# Mutating a minibinder against a STAS-like domain

The binder covers a largely helical face of a STAS-like domain-containing protein from Thermotogota, along with the neighboring strand and loop. This surface mixes exposed hydrophobic side chains with arginines and lysines.

Target sequence: MRMILNLRELVGVKYSSSLEDAFQVYDTIRPLIKNGRALCVDTSGCSLSKLFLREAFCKLYTEFPTKRLKRQLIFRDTNPIVQWRVRKEIRYAIPFYARLHPDNSGKTFSNLSESSDPH

Starting binder, 76 residues: SNDDIYPNYEETAEEQNEQLYLSIKAHIKRGKFDEVSSIIDTLYSELDKGIIEDDVKPYVDRAKADLDYYRKKAGQ

Backbone model:
Amino acid sequence: MRMILNLRELVGVKYSSSLEDAFQVYDTIRPLIKNGRALCVDTSGCSLSKLFLREAFCKLYTEFPTKRLKRQLIFRDTNPIVQWRVRKEIRYAIPFYARLHPDNSGKTFSNLSESSDPH
Amino acid sequence: SNDDIYPNYEETAEEQNEQLYLSIKAHIKRGKFDEVSSIIDTLYSELDKGIIEDDVKPYVDRAKADLDYYRKKAGQ
């Protein structure tokens, strides 16, 4: 059973892409993930910058196993542009951040860079 | 639901761009022509401004061609 989090209600419409808003979203979501909650983040009506997505959501991959987050954290938006941006940013972040998490040590991920630092 | 976004680290950039096109085409098939027109205009504007990478442009061009075709077929 998924808890739906409306991003607009968490951070407000006009400033949802600021770093301050990203920190607030991260601080709200992290305890829910830690406690085993399955979440759907509805991003409708929010402006989502690359940096916002990284600080609010992608950072969680340094703290929790990727398989857990794939189960516990999904997103919802009807806008094809937002769907595409979320997929791109999380896809870029996962091999970088997953390498830092202890539970992913020794796993073979075809997408993990063998030679370069993700920047 | 179809609006749900499941992160997938096995996707290539080209697969992600194709998913964008397929999502836009699904909106066209539902008759959401004005919404799709706005989406395509946004993507072209961001391409022009250099905000998004050029590798998505062929997929946006295809979506534009589909929009024009289905609008004409629907009498709009």

The binder's N-terminal loop runs along the target strand from Ile74 to Arg76 and continues toward target Thr66, Ile90 and Arg91. Its helices gather around target Pro80, Ile81 and Trp84, with Arg85, Arg87 and Lys88 nearby.

All complexes here are computer models, and the outcomes are predictions drawn from them, not measurements. Each variant carries one binder mutation and is compared with the baseline, the best design up to that point.

## p.Ile39Asp

This mutation is predicted to destabilize the complex severely. Binder Ile39, in helix 2, rests against target Pro80 and Ile81, and with aspartate the binder has no reliably modeled position. A carboxylate pressed against these nonpolar residues would give up water without gaining a partner, which probably explains the loss.

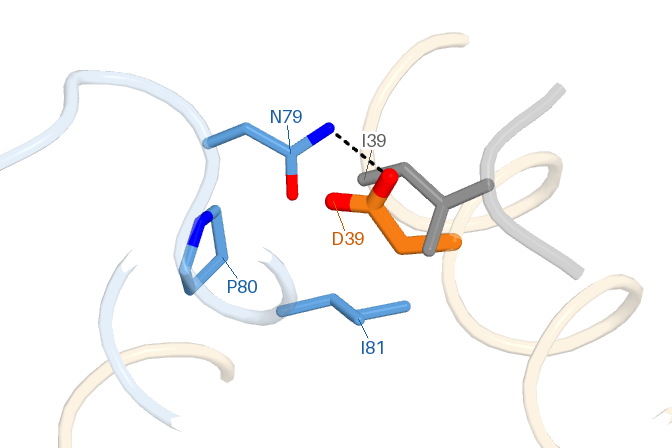
Binder p.Ile39Asp near target Asn79, Pro80 and Ile81, with the old side chain gray, the new one orange and target residues blue. Only one of the repeated predictions is pictured each time, with dashes for its possible hydrogen bonds; the description keeps to bonds found in a majority of the models.

## p.Glu11Ile

The variant scores far below the baseline. Binder Glu11, in the N-terminal loop, hydrogen-bonds through its backbone to target Arg91, while the isoleucine variant yields no trustworthy arrangement. A backbone contact does not explain this sensitivity to the side chain, though negative charge may suit such an arginine-rich neighborhood.

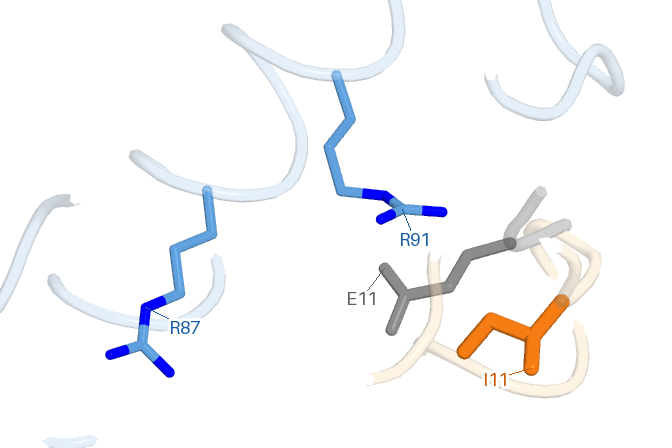
Binder p.Glu11Ile with target Arg87 and Arg91.

## p.Glu46Asp

Predicted binding is essentially unchanged. Binder Glu46, in helix 2, forms a salt bridge with target Arg85, and aspartate forms it too. The pairing appears to tolerate a side chain one carbon shorter. The baseline keeps glutamate.

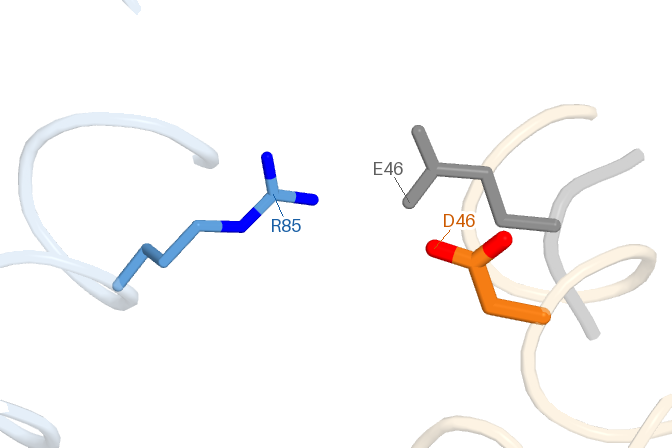
Binder p.Glu46Asp beside target Arg85.

## p.Gln16Pro

The proline variant is expected to be a weaker binder. Binder Gln16, in helix 1, hydrogen-bonds to the backbone of target Arg87 and touches Lys88. Proline touches Lys88 and Arg91 but cannot donate that bond, and it may also strain the helix.

The binder shifts on the target. Its Asn17 and Asp55 gain polar contacts with target Lys88, but its Asp3 loses target Asp77 and Thr78, and its Asp4 leaves target Ile74. The new contacts apparently do not make up for these losses.

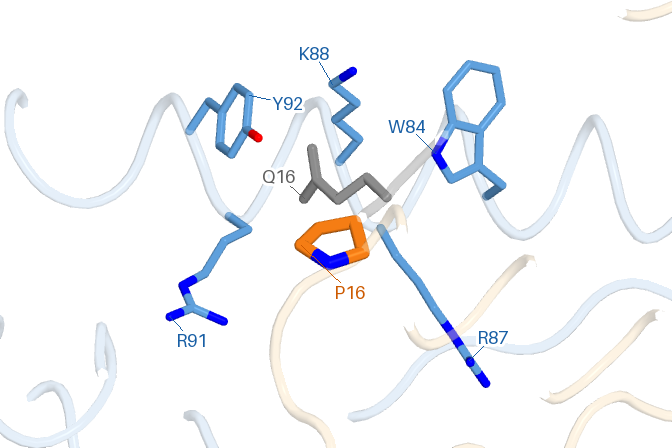
Binder p.Gln16Pro among target Trp84, Arg87, Lys88, Arg91 and Tyr92.

## p.Thr42Trp

Tryptophan brings a predicted loss. Binder Thr42, in helix 2, contacts target Ile81. The much larger indole keeps that contact and reaches target Arg85, while the salt bridge from binder Glu46 to that arginine disappears. The ring plausibly crowds out a charge pair worth more than the added surface.

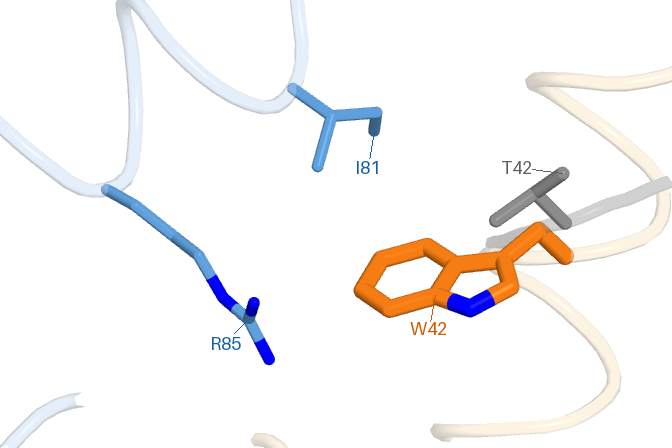
Binder p.Thr42Trp with target Ile81 and Arg85.

## p.Val56Met

A large predicted loss follows this mutation. Binder Val56, in helix 3, lies against target Trp84, and the methionine variant cannot be placed with confidence. Both side chains are hydrophobic, so shape is the likelier problem: a long, flexible chain may not fit where compact valine does.

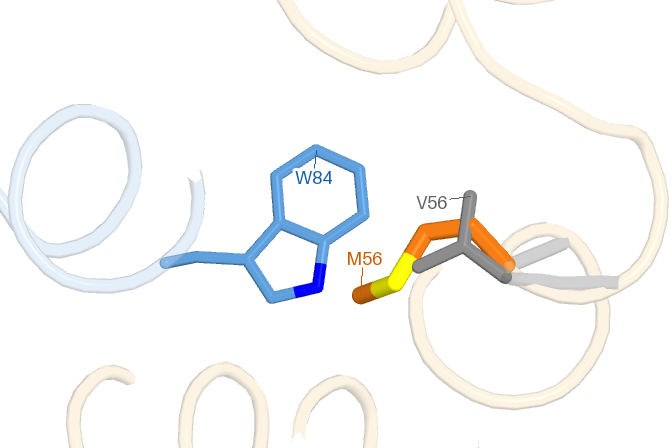
Binder p.Val56Met, overlaid on the baseline pose, beside target Trp84.

## p.Tyr6Asp

Aspartate is predicted to destabilize the complex strongly. Binder Tyr6, in the N-terminal loop, covers target Ile74 on the strand, and no dependable binding geometry emerges without it. A small, charged side chain is probably a poor substitute for an aromatic ring against this nonpolar residue.

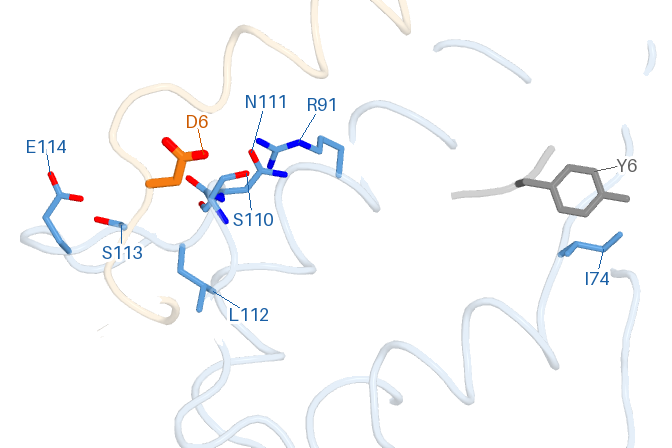
Binder p.Tyr6Asp, overlaid on the baseline pose, with target Ile74, Arg91 and Ser110 through Glu114.

## p.Tyr9Val

This variant scores about level with the baseline and is not carried forward. Binder Tyr9, in the N-terminal loop, touches target Thr66 and Ile94 and hydrogen-bonds through its backbone to Arg91. Valine keeps the packing and adds target Tyr61 but loses the hydrogen bond. Binder Gln16 and Gln19 gain contacts with target Arg87. These changes may offset each other, and the aromatic ring seems dispensable.

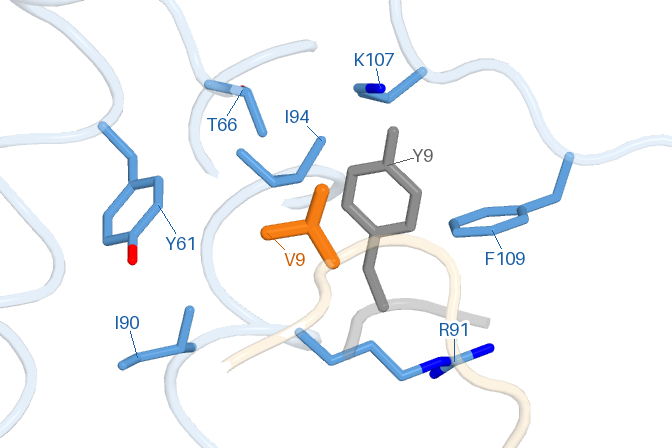
Binder p.Tyr9Val with target Tyr61, Thr66, Ile90, Arg91, Ile94, Lys107 and Phe109.

## p.Asn17Leu

Leucine is predicted to stabilize the complex. Binder Asn17, in helix 1, hydrogen-bonds to target Trp84, whereas leucine lies against the ring. The broad indole probably gains more from nonpolar cover than from a polar partner, and leucine also suits a helix better than asparagine.

Nearby contacts rearrange and may contribute. Binder Gln16 leaves target Lys88, settles against Arg87 and hydrogen-bonds to Arg91. Binder Gln19 gains a hydrogen bond to target Arg87, while binder Glu11 loses its backbone bond to Arg91. This variant becomes the baseline.

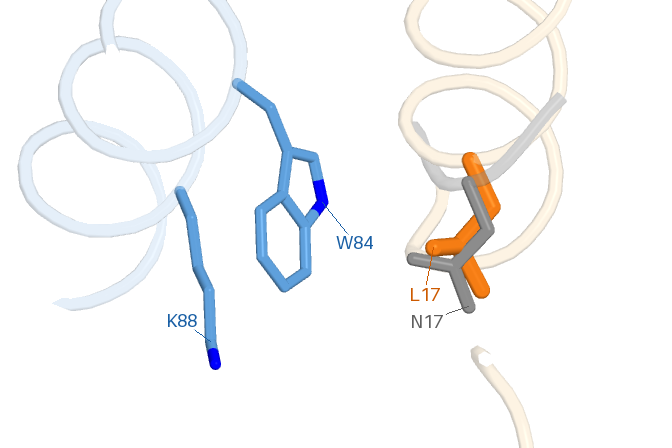
Binder p.Asn17Leu with target Trp84 and Lys88.

## p.Glu46Val

The valine variant is expected to be a far weaker binder. It removes the helix 2 carboxylate that pairs with target Arg85, and the modeled placement becomes unreliable. Since aspartate is tolerated here, the missing charge is the likely cause, although valine's branching could also disturb the helix.

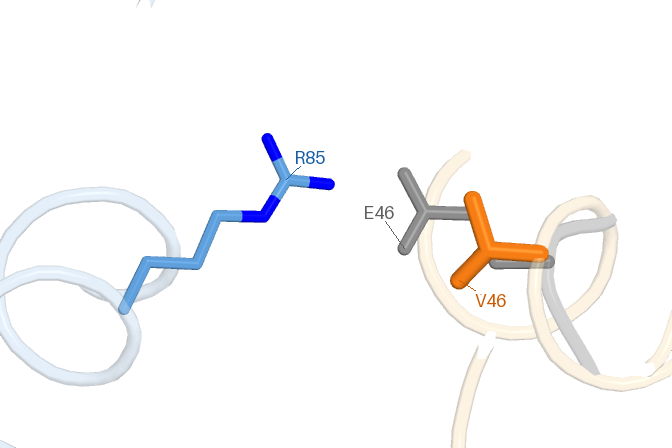
Binder p.Glu46Val, overlaid on the baseline pose, beside target Arg85.

## p.Gln16Glu

This mutation scores below the baseline. Binder Gln16 now contacts target Arg87 and Arg91, hydrogen-bonding to the backbone of the former and also to the latter. Glutamate forms a salt bridge with Arg91 and touches Lys88, but it loses Arg87, as does binder Gln19.

Like proline, glutamate lacks the amide that can donate a hydrogen bond to a backbone carbonyl. That bond seems to matter more here than matching the target's positive charge.

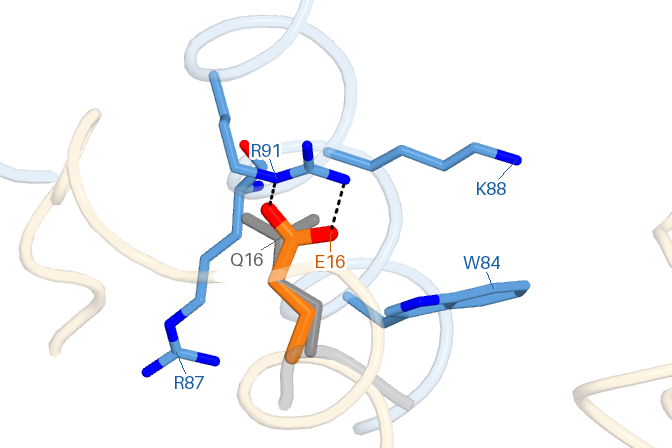
Binder p.Gln16Glu among target Trp84, Arg87, Lys88 and Arg91.

## p.Glu46Gly

Glycine causes a steep predicted loss. It leaves no side chain to pair with target Arg85, and the binder's position is again uncertain. Glycine may loosen helix 2, but the simplest reading of all three substitutions is that binder position 46 needs an acid.

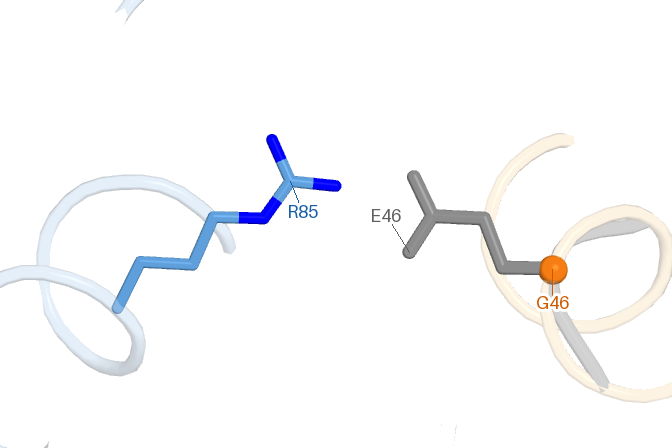
Binder p.Glu46Gly, overlaid on the baseline pose, beside target Arg85.

## p.Leu43Glu

The variant falls far below the baseline in predicted binding. Binder Leu43, in helix 2, meets target Ile81, and glutamate gives no convincing model of the complex. As at binder position 39, a charge facing this hydrophobic patch is probably costly, even with target Arg85 on the same helix.

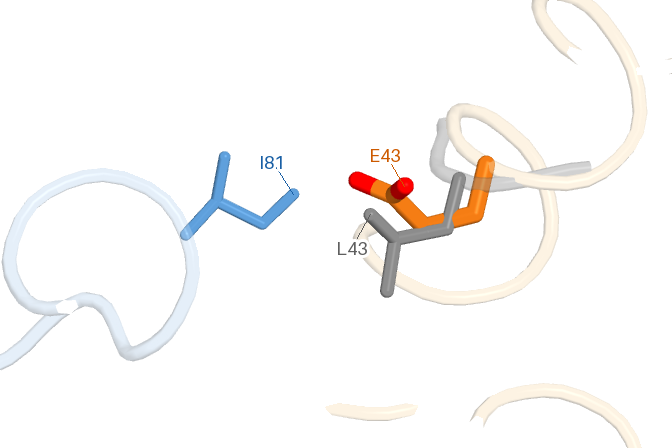
Binder p.Leu43Glu, overlaid on the baseline pose, beside target Ile81.

## p.Tyr9Arg

Arginine is predicted to destabilize the complex greatly. In this baseline, binder Tyr9 rests on target Thr66 and Ile94, while the variant has no well-defined placement. The valine result suggests that losing the ring is not the cause. The guanidinium group may fit poorly, but the contacts do not establish why.

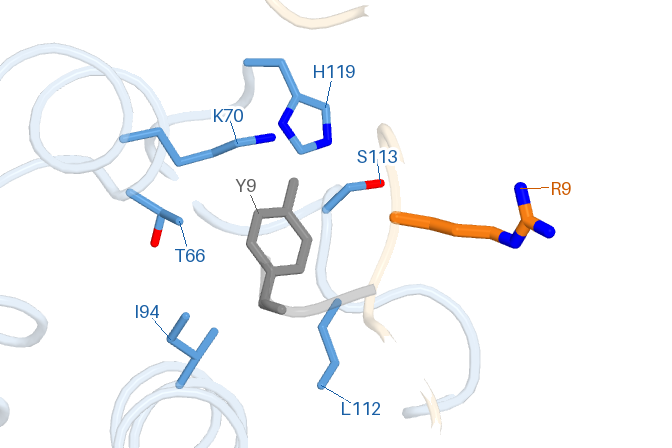
Binder p.Tyr9Arg, overlaid on the baseline pose, with target Thr66, Lys70, Ile94, Leu112, Ser113 and His119.

## p.Pro7Ile

This mutation gives a predicted gain. Binder Pro7, in the N-terminal loop, touches target Phe75 and Ile90. Isoleucine keeps both and reaches Val86, plausibly filling the hydrophobic space between strand and helix more fully.

The loop also adjusts. Binder Ile5 gains contact with target Arg76, and the backbones of binder Tyr9 and Glu11 regain hydrogen bonds to target Arg91, which binder Gln16 releases. Removing proline's rigid ring may allow this. The mutation joins p.Asn17Leu in the baseline.

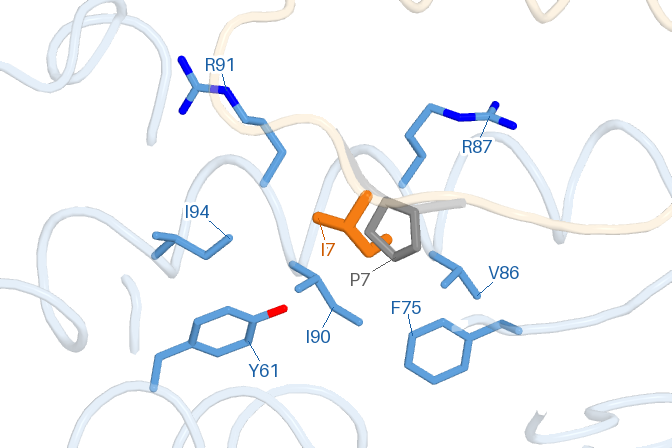
Binder p.Pro7Ile among target Tyr61, Phe75, Val86, Arg87, Ile90, Arg91 and Ile94.

## p.Glu11Trp

With tryptophan, the design is expected to be a much weaker binder. The ring leans on target Arg87, and the backbone hydrogen bond from binder position 11 to target Arg91 is lost. Binder Gln16 also loses its bond to the Arg87 backbone, and binder Ile5 leaves target Val86. Together with the isoleucine result, this suggests that a bulky, uncharged side chain is a poor replacement for glutamate beside these arginines.

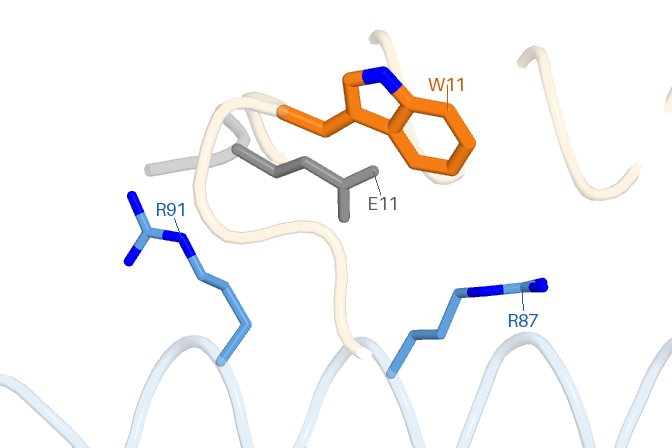
Binder p.Glu11Trp with target Arg87 and Arg91.

## p.Tyr9Lys

The lysine variant scores above the baseline. Both tyrosine and lysine at binder position 9 touch target Thr66 and hydrogen-bond through the backbone to Arg91, so the contacts do not explain the gain. Positive charge alone is an unlikely reason, given the large predicted loss with arginine. That variant lacked p.Pro7Ile, however, so either side-chain shape or the altered loop could account for the difference. Lysine is carried forward.

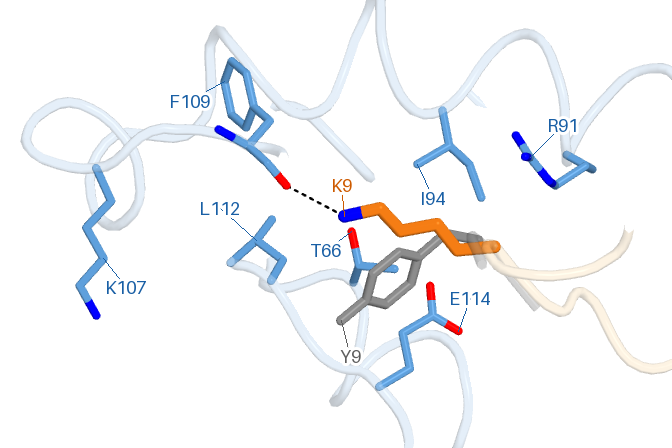
Binder p.Tyr9Lys with target Thr66, Arg91, Ile94, Lys107, Phe109, Leu112 and Glu114.

## The resulting design

The best design combines p.Pro7Ile, p.Tyr9Lys and p.Asn17Leu. It scores far above the starting binder, and its interface is modeled with confidence.

Final binder: SNDDIYINKEETAEEQLEQLYLSIKAHIKRGKFDEVSSIIDTLYSELDKGIIEDDVKPYVDRAKADLDYYRKKAGQ

In this model, binder Ile7 touches target Phe75 and Ile90 but no longer Val86, so that particular contact is a doubtful explanation for its benefit. The backbone of binder Ala13 hydrogen-bonds to target Tyr92.

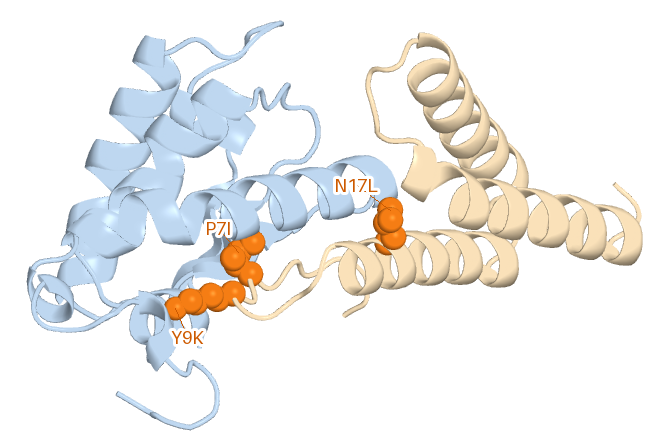
The final complex, with the target pale blue, the binder pale orange and the side chains that differ from the start as orange spheres.

## What this target wants from a binder

The predictions favor well-fitted nonpolar cover for target Pro80, Ile81 and Trp84. Binder Ile39 and Leu43 serve the Pro80 and Ile81 patch, while Leu17 and compact Val56 meet Trp84. Leu20, Ile24 and Ile52 complete this surface but are not varied. Acids at binder positions 39 and 43, methionine at 56 and tryptophan at 42 are all disfavored.

Along the target strand, the models favor Tyr6 against target Ile74 and Ile7 against target Phe75 and Ile90. Binder Asp3 and Ile5, also not varied, supply backbone hydrogen bonds. Lysine does best at binder position 9 in the final loop, though arginine's predicted loss warns against treating the two as interchangeable.

The target's arginines call for specific partners. The predictions favor glutamate or aspartate at binder position 46 for target Arg85, glutamine at 16 for the Arg87 backbone, and glutamate at 11 near Arg91. They argue against removing the acid at 46, placing large hydrophobic residues at 11, or replacing the amide at 16 with proline or an acid, even one that gains a salt bridge.